The target is the tRNA threonylcarbamoyladenosine biosynthesis protein TsaE from Candidatus Moranbacteria.

Target sequence: MTETHTTQSTEETRALGKTLAGTILPGTLLCLTGELGAGKTTLVQGLLEGLGAERPYVSPTFVIMKQYELFVSSVTGVKRIYHADAYRVGSKDFTEIGFTEWCADRDGLVILEWPERIADILPEKRIDITLTSLSETEREIRIN

Starting minibinder, 64 residues: ISEEEIREGYRLGKVIIVDDEGYFFYFKAVLSPEDLKELGKAETVEEMKEFMYRKGELLRILRR

Predicted starting complex, target first:
């Protein structure tokens, strides 16, 4: 199912992330594609907040993966979140550090930024989210 | 990590950092809410490594 949303501000993009968190099932891989500044980090912040992950939501590029353990499962049953960023690394690195195991976690949710950097190892079963800047403040978020 | 520590907001699962020399550092930690705020202020890999060495547990190091 394909959904398309348009947001007019950082606040709206974060709110969309929080809304999406209420529908994300455990065992899901979310792949976020978009140019630098297209709002990927903002959307992830909303997702993490909506899932009940504790702050801080640190995402500098040298942090390859941050695992969040949820004390209370999300409304859909997510218990654990792997927020990963492939900007600095490749498929071999991601395999070695545990990407396959993160995706296999039935209680987990993998949120992956820069999935194109590791495209050759991405599972076919995944949700692709593409963020596009339409203007200085407008973003298009497509969910496949 | 104990159930009481989770209940007090002292939880951080694994964090994997790559430094400028290409090393992967695997940390985990149980952090107080105040420590979590400090973690969020780290702006460089060295600041985060220093923080995690003080407050966390290094699990392993790999060369990419």
């Amino acid at each position: 199912m394909t959904e398309t949303h348009t947001t007019q501000s950082t606040e709206e993009t974060r709110a969309l992330g929080k809304t999406l968190a209420g529908t994300i099932l455990p065992g899901t891989l979310l792949c976020l594609t978009g140019e630098l500044g297209a709002g990927k980090t903002t959307l992830v912040q909303g997702l993490l907040e909506g899932l009940g992950a504790e702050r801080p939501y640190v995402s500098p590029t040298f942090v390859i993966m941050k695992q969040y353990e949820l004390f209370v499962s999300s409304v859909t049953g997510v218990k654990r979140i792997y927020h990963a960023d492939a900007y600095r690394v490749g498929s071999k690195d991601f395999t070695e550090i545990g990407f396959t195991e993160w995706c296999a976690d039935r209680d987990g949710l993998v949120i992956l930024e820069w999935p194109e950097r590791i495209a050759d190892i991405l599972p076919e079963k995944r949700i692709d989210i593409t963020l596009t800047s339409l203007s200085e403040t407008e973003r298009e978020i497509r969910i496949n | 990590i104990s159930e009481e520590e989770i209940r007090e907001g002292y939880r951080l699962g694994k964090v994997i950092i790559v430094d400028d020399e290409g090393y992967f550092f695997y940390f985990k930690a149980v952090l107080s809410p105040e420590d979590l705020k400090e973690l969020g202020k780290a702006e460089t890999v060295e600041e985060m490594k220093e923080f995690m060495y003080r407050k966390g547990e290094l699990l392993r190091i790999l060369r990419r």

All structures and outcomes described here are computed, and none rests on measurement.

Step 1 applies E8→P + L36→R to the starting binder, and predicted binding is stronger. In helix 1, L36 only grazes the target's E54–P56 loop, whereas R36 rests against P56. Loop residue P8 hardly reaches the target, but neighboring G9 and Y10 gain hydrogen bonds to the backbone of target F71 and E54, respectively. Either mutation could be responsible, and the pair enters the running best.

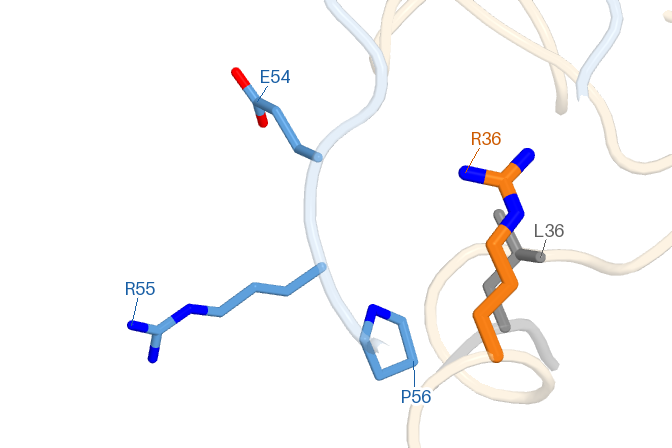
L36→R beside target E54, R55 and P56, with the old side chain in gray, the new one in orange and target residues in blue. Here and below, any dashes link polar atoms that lie close in one sampled model; only those that persist from model to model count as bonds in the text.

With L39→Y in step 2, computed binding goes up. The helix 1 leucine merely brushes target V58, while tyrosine lies against target P56 and K66 and hydrogen-bonds to S59. The larger side chain probably spans a gap that leucine leaves open. Y39 is kept.

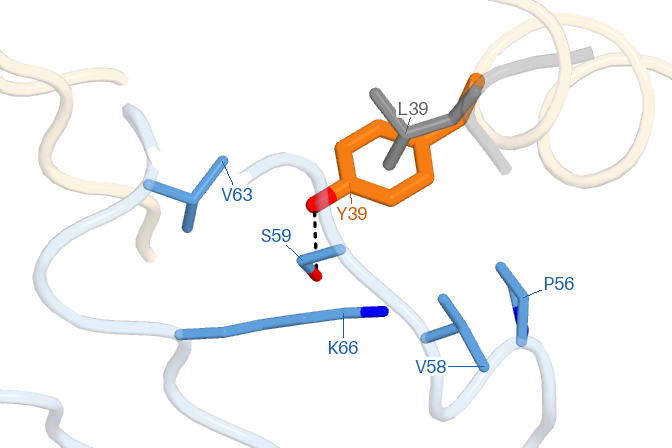
L39→Y with target P56, V58, S59, V63 and K66.

Step 3, L12→F + Y39→F, underperforms the running best by a wide margin in silico. No reliable binding geometry emerges. Position 39 loses the hydroxyl that bonds to target S59, and strand 1 acquires a bulky ring beside target E69, but the two effects cannot be separated.

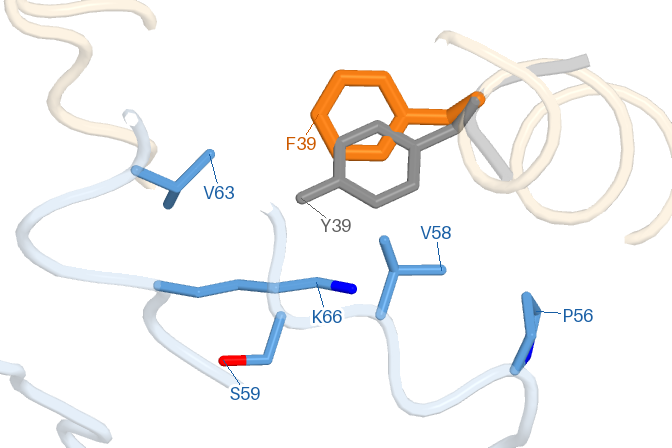
Y39→F with target P56, V58, S59, V63 and K66.

Step 4 tests I1→N + F24→V, and predicted binding is weaker. Binder position 1 has no lasting contact in either form. On strand 2, F24 covers target I64, V89, D93 and I97, while valine reaches only I64, making lost nonpolar coverage the likelier cause.

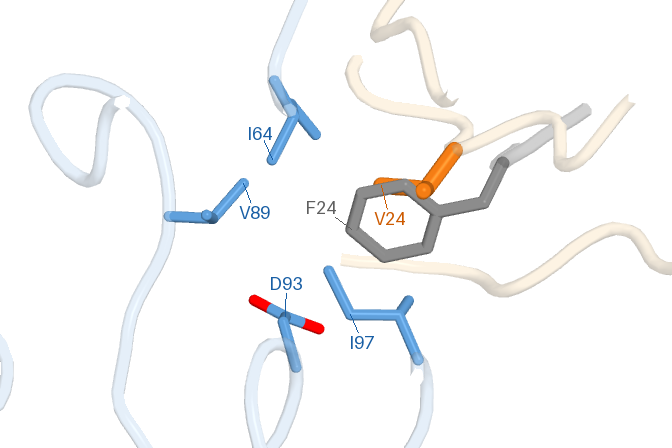
F24→V facing target I64, V89, D93 and I97.

In step 5, V18→L outperforms the running best in silico and is retained. This strand 1 residue keeps its backbone hydrogen bond to target F62 and its contact with I64, though it stops packing against F62. The longer leucine may fit better against I64, but no added contact accounts for the gain.

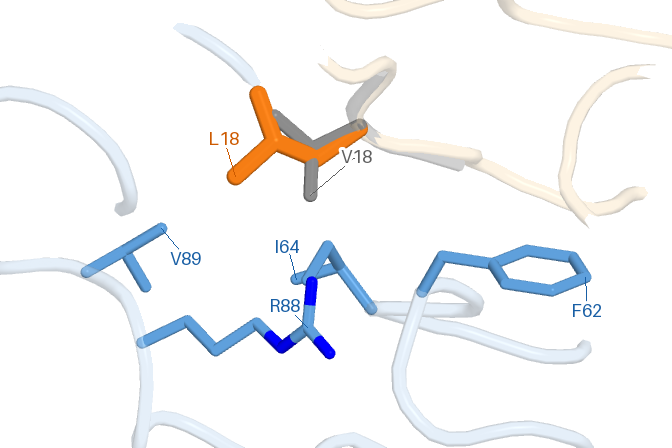
V18→L among target F62, I64, R88 and V89.

Step 6 introduces I6→M + G13→I, and computed binding goes up. Binder loop position 6 lets go of target F71. In strand 1, a glycine that only skims target Q67 becomes an isoleucine resting on K66, and binder I17 regains contact with target F62 and V63. A β-branched residue plausibly steadies the strand, although its effect is not isolated. Both mutations carry forward.

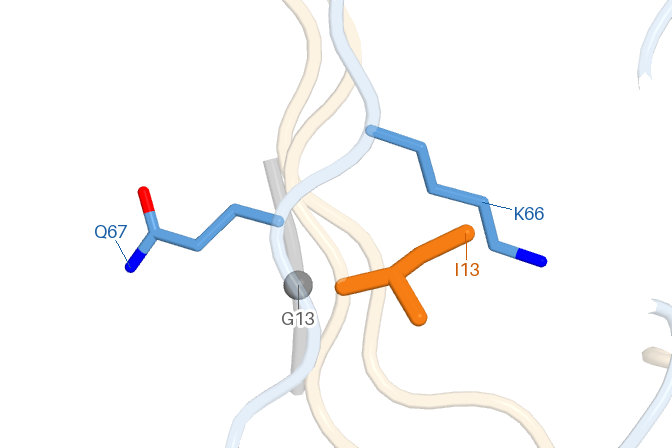
G13→I next to target K66 and Q67.

For M6→I + Y26→T, step 7, predicted binding is much weaker. Binder Y26, on strand 2, leans on target I97 and hydrogen-bonds to its backbone; threonine does neither, and position 6 stays out of contact. The backbone bond between binder L12 and target E69 also disappears, so the cost may come from a disturbed sheet, with neither mutation singled out.

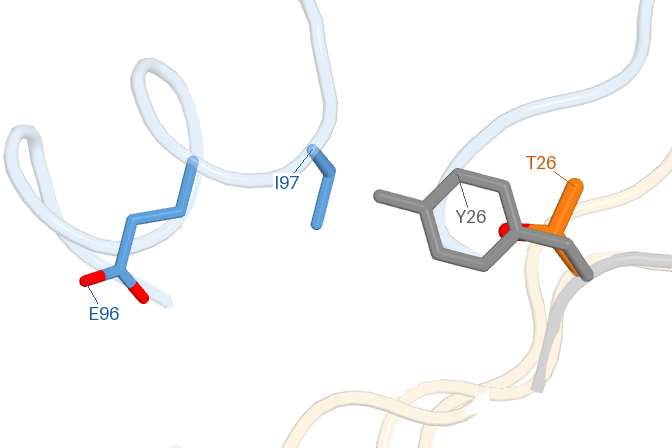
Y26→T near target E96 and I97.

Step 8 combines I16→L + F24→L, and computed binding goes down sharply. In strand 1, L16 preserves the backbone pairing but trades side-chain contact with target M65 and W102 for I64. Binder L24 retains only target D93. Both replacements are hydrophobic, which suggests that this patch also demands a particular shape.

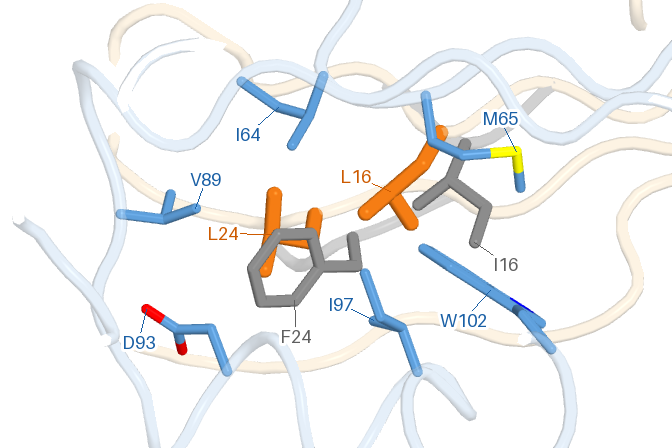
I16→L + F24→L with target I64, M65, V89, D93, I97 and W102.

R36→Y, in step 9, underperforms in silico. Arginine lies against target E54, while tyrosine adds R55, P56 and a hydrogen bond to the E54 backbone. However, binder R11, L12 and I13 lose contacts with target F71, E69 and K66. The local gain may come at the expense of strand 1, or a positive charge may better suit the acidic E54.

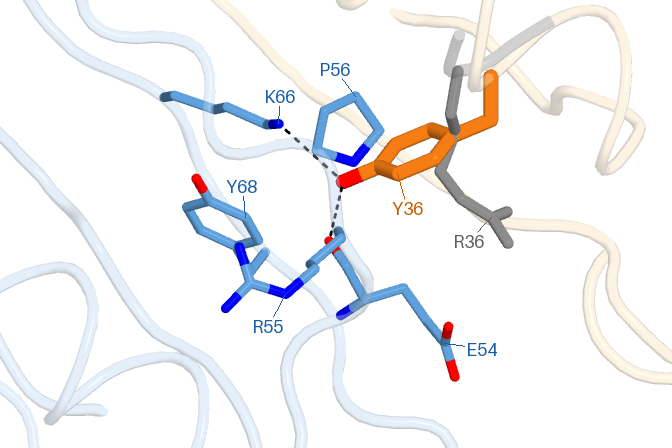
R36→Y with target E54, R55, P56, K66 and Y68.

Step 10 makes T44→M + R64→D, and predicted binding is far weaker, with no dependable placement of the binder. Loop residue T44 has only a glancing contact with target F62, but the binder's terminal R64 forms a salt bridge with target D93. Aspartate would turn that attraction into repulsion, a likely cause, though M44 may contribute.

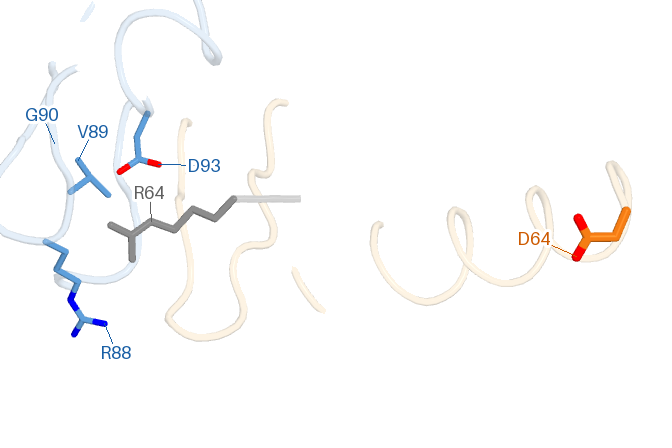
R64→D, overlaid on the earlier design's pose, with target R88, V89, G90 and D93.

After I16→K in step 11, computed binding goes down steeply. Lysine keeps the backbone bonds to target I64 and M65 and adds a hydrogen bond to the I97 backbone, but loses the nonpolar contacts with I97 and W102. The new bond probably cannot repay the cost of placing a charge in a hydrophobic site.

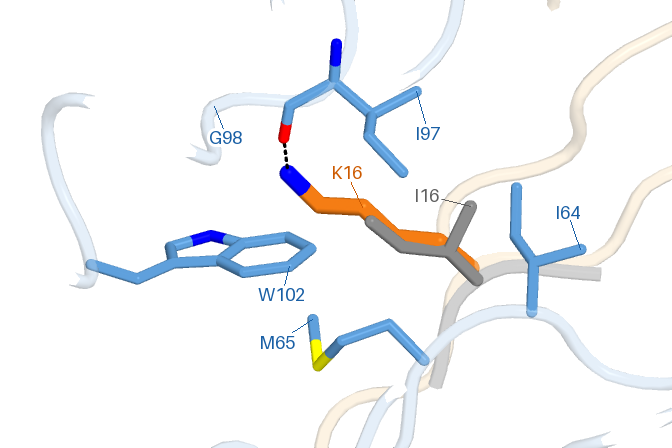
I16→K among target I64, M65, I97, G98 and W102.

Step 12, Y26→I, leaves predicted binding about the same, and the running best keeps tyrosine. Isoleucine gives up both the packing and the hydrogen bond at target I97. Those interactions therefore appear dispensable, and their loss alone does not explain step 7.

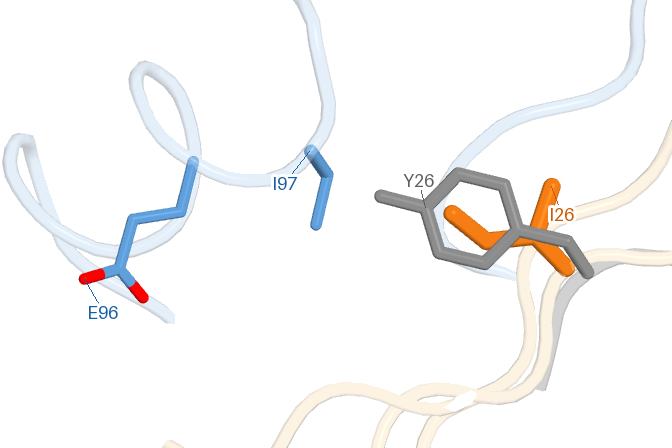
Y26→I near target E96 and I97.

In step 13, I17→Q + F24→Y underperforms severely in silico, and the complex cannot be modelled with confidence. Glutamine puts a polar group where binder I17 meets target F62 and V63, while tyrosine brings a hydroxyl to the largely nonpolar site of binder F24. Either could be costly to bury.

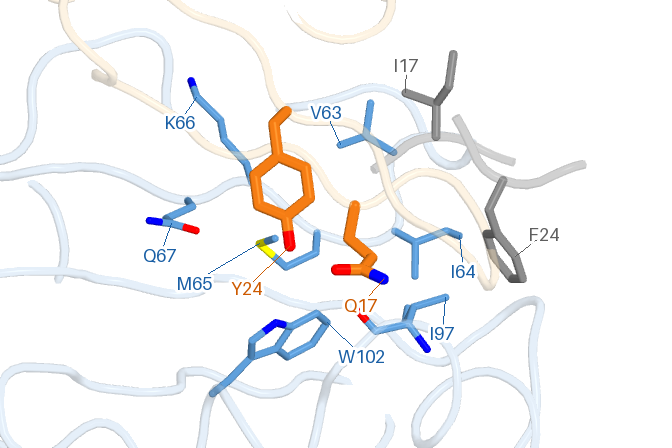
I17→Q + F24→Y, overlaid on the earlier design's pose, with target V63 through Q67, I97 and W102.

E43→M follows in step 14 and gives weaker predicted binding. This binder loop residue stays peripheral, grazing target F62 as glutamate and P60 and F62 as methionine. Farther away, binder L12 and I13 lose contacts with target E69 and K66. The local contacts offer no clear explanation.

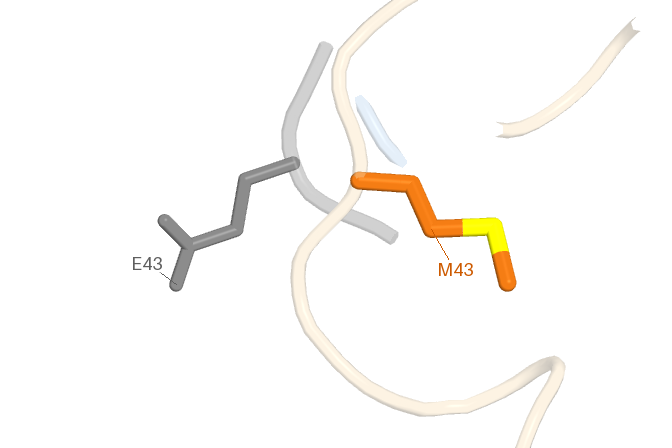
E43→M, with no target residue near enough to be drawn.

Step 15 pairs V15→D + R60→L, and computed binding goes down substantially. Binder D15 replaces valine's packing against target K66 with a salt bridge, while binder I13 and Y39 both lose their hold on that lysine. On strand 3, position 60 gives up only a faint contact with target E96. Target K66 may be better served by nonpolar packing than by an opposite charge, although neither mutation is tested alone.

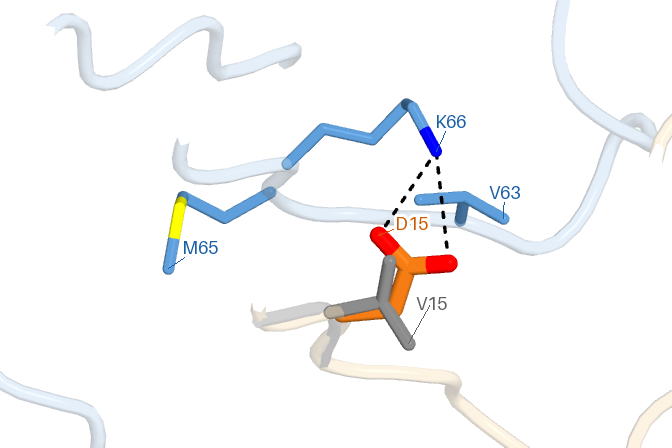
V15→D beside target V63, M65 and K66.

With L18→A in step 16, the design underperforms in silico. Alanine keeps the backbone bond to target F62 but rests on F62 instead of I64, and the binder shifts on the target. Together with step 5, this suggests that leucine's reach helps seat the strand.

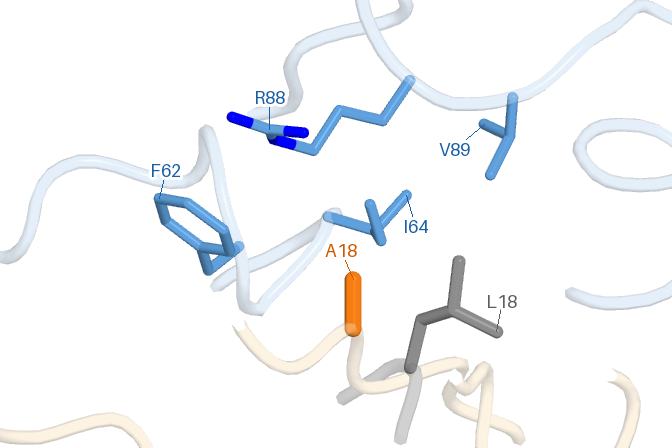
L18→A among target F62, I64, R88 and V89.

Step 17 tries Y26→V, and computed binding is essentially unchanged, so the running best stands. Like isoleucine, valine loses target I97 without penalty. Since valine and threonine are similar in shape, the drop in step 7 may reflect threonine's polarity or the accompanying M6→I.

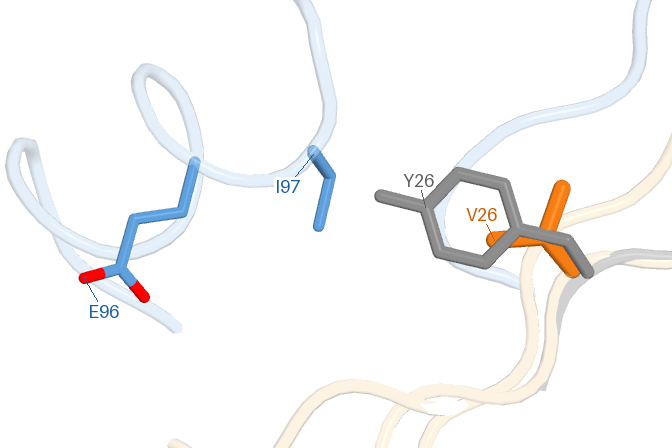
Y26→V near target E96 and I97.

P8→F + L62→H, step 18, performs on a par with the running best in silico and is not adopted. Binder position 8 loses a marginal contact with target F71, and on strand 3 histidine lies against target E96 as leucine does. Both sites seem to tolerate these replacements.

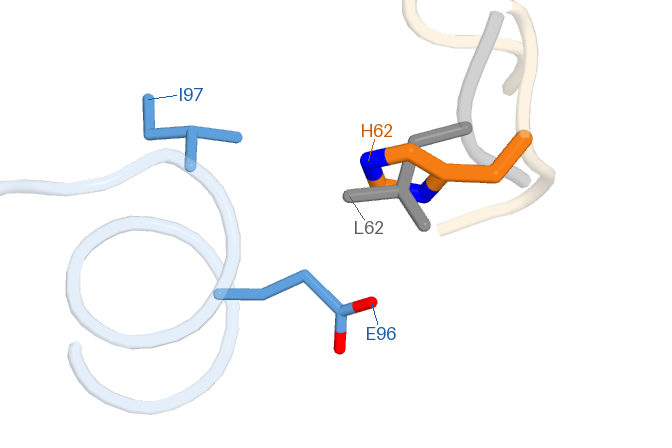
L62→H beside target E96 and I97.

In step 19, F24→A makes predicted binding much weaker. Alanine loses the ring's contacts with target I64, V89, D93 and I97, and the backbone bond from binder L12 to target E69 goes too. This single mutation isolates the importance of F24, probably as a cover for the hydrophobic patch.

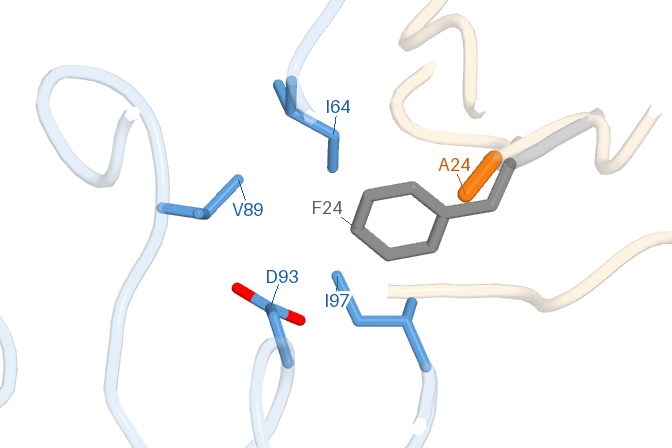
F24→A facing target I64, V89, D93 and I97.

The best design overall is the one from step 6, carrying I6→M + E8→P + G13→I + V18→L + L36→R + L39→Y. Its predicted binding is far stronger than that of the start, and its interface is modelled with confidence.

Final sequence: ISEEEMRPGYRLIKVIILDDEGYFFYFKAVLSPEDRKEYGKAETVEEMKEFMYRKGELLRILRR

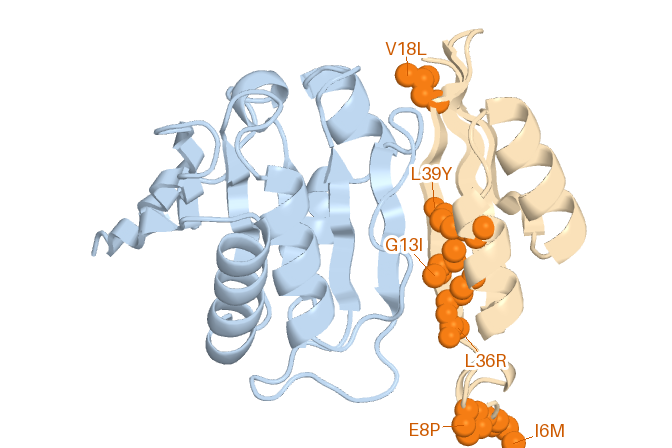
The whole final complex, with the target in pale blue, the binder in pale orange and side chains that differ from the start as orange spheres.

The predictions favor a binder whose first strand pairs with the target's F62–E69 segment through the backbones of binder L12, K14, I16 and L18. Well-fitted hydrophobic side chains support that pairing. The clearest preferences are isoleucine at binder position 16 against target M65, I97 and W102, leucine at 18 against target I64, and phenylalanine at 24 across target I64, V89, D93 and I97. Tyrosine at 39 is favored beside target P56 and K66, and arginine does better than tyrosine at 36, next to target E54.

Paired mutations give less direct support for nonpolar, β-branched residues at binder positions 13 and 15 along target K66 and at 17 over target F62 and V63, and for a positive charge at binder position 64 opposite target D93. Binder V45 and M48 also cover target F62 but are not varied. Position 26 accepts tyrosine, isoleucine or valine, and positions 8 and 62 appear tolerant.

The predictions disfavor lysine at binder position 16, small side chains at 18 and 24, and methionine in place of glutamate at 43. They also weigh against a new hydrogen bond or salt bridge that comes at the price of strand pairing or hydrophobic packing.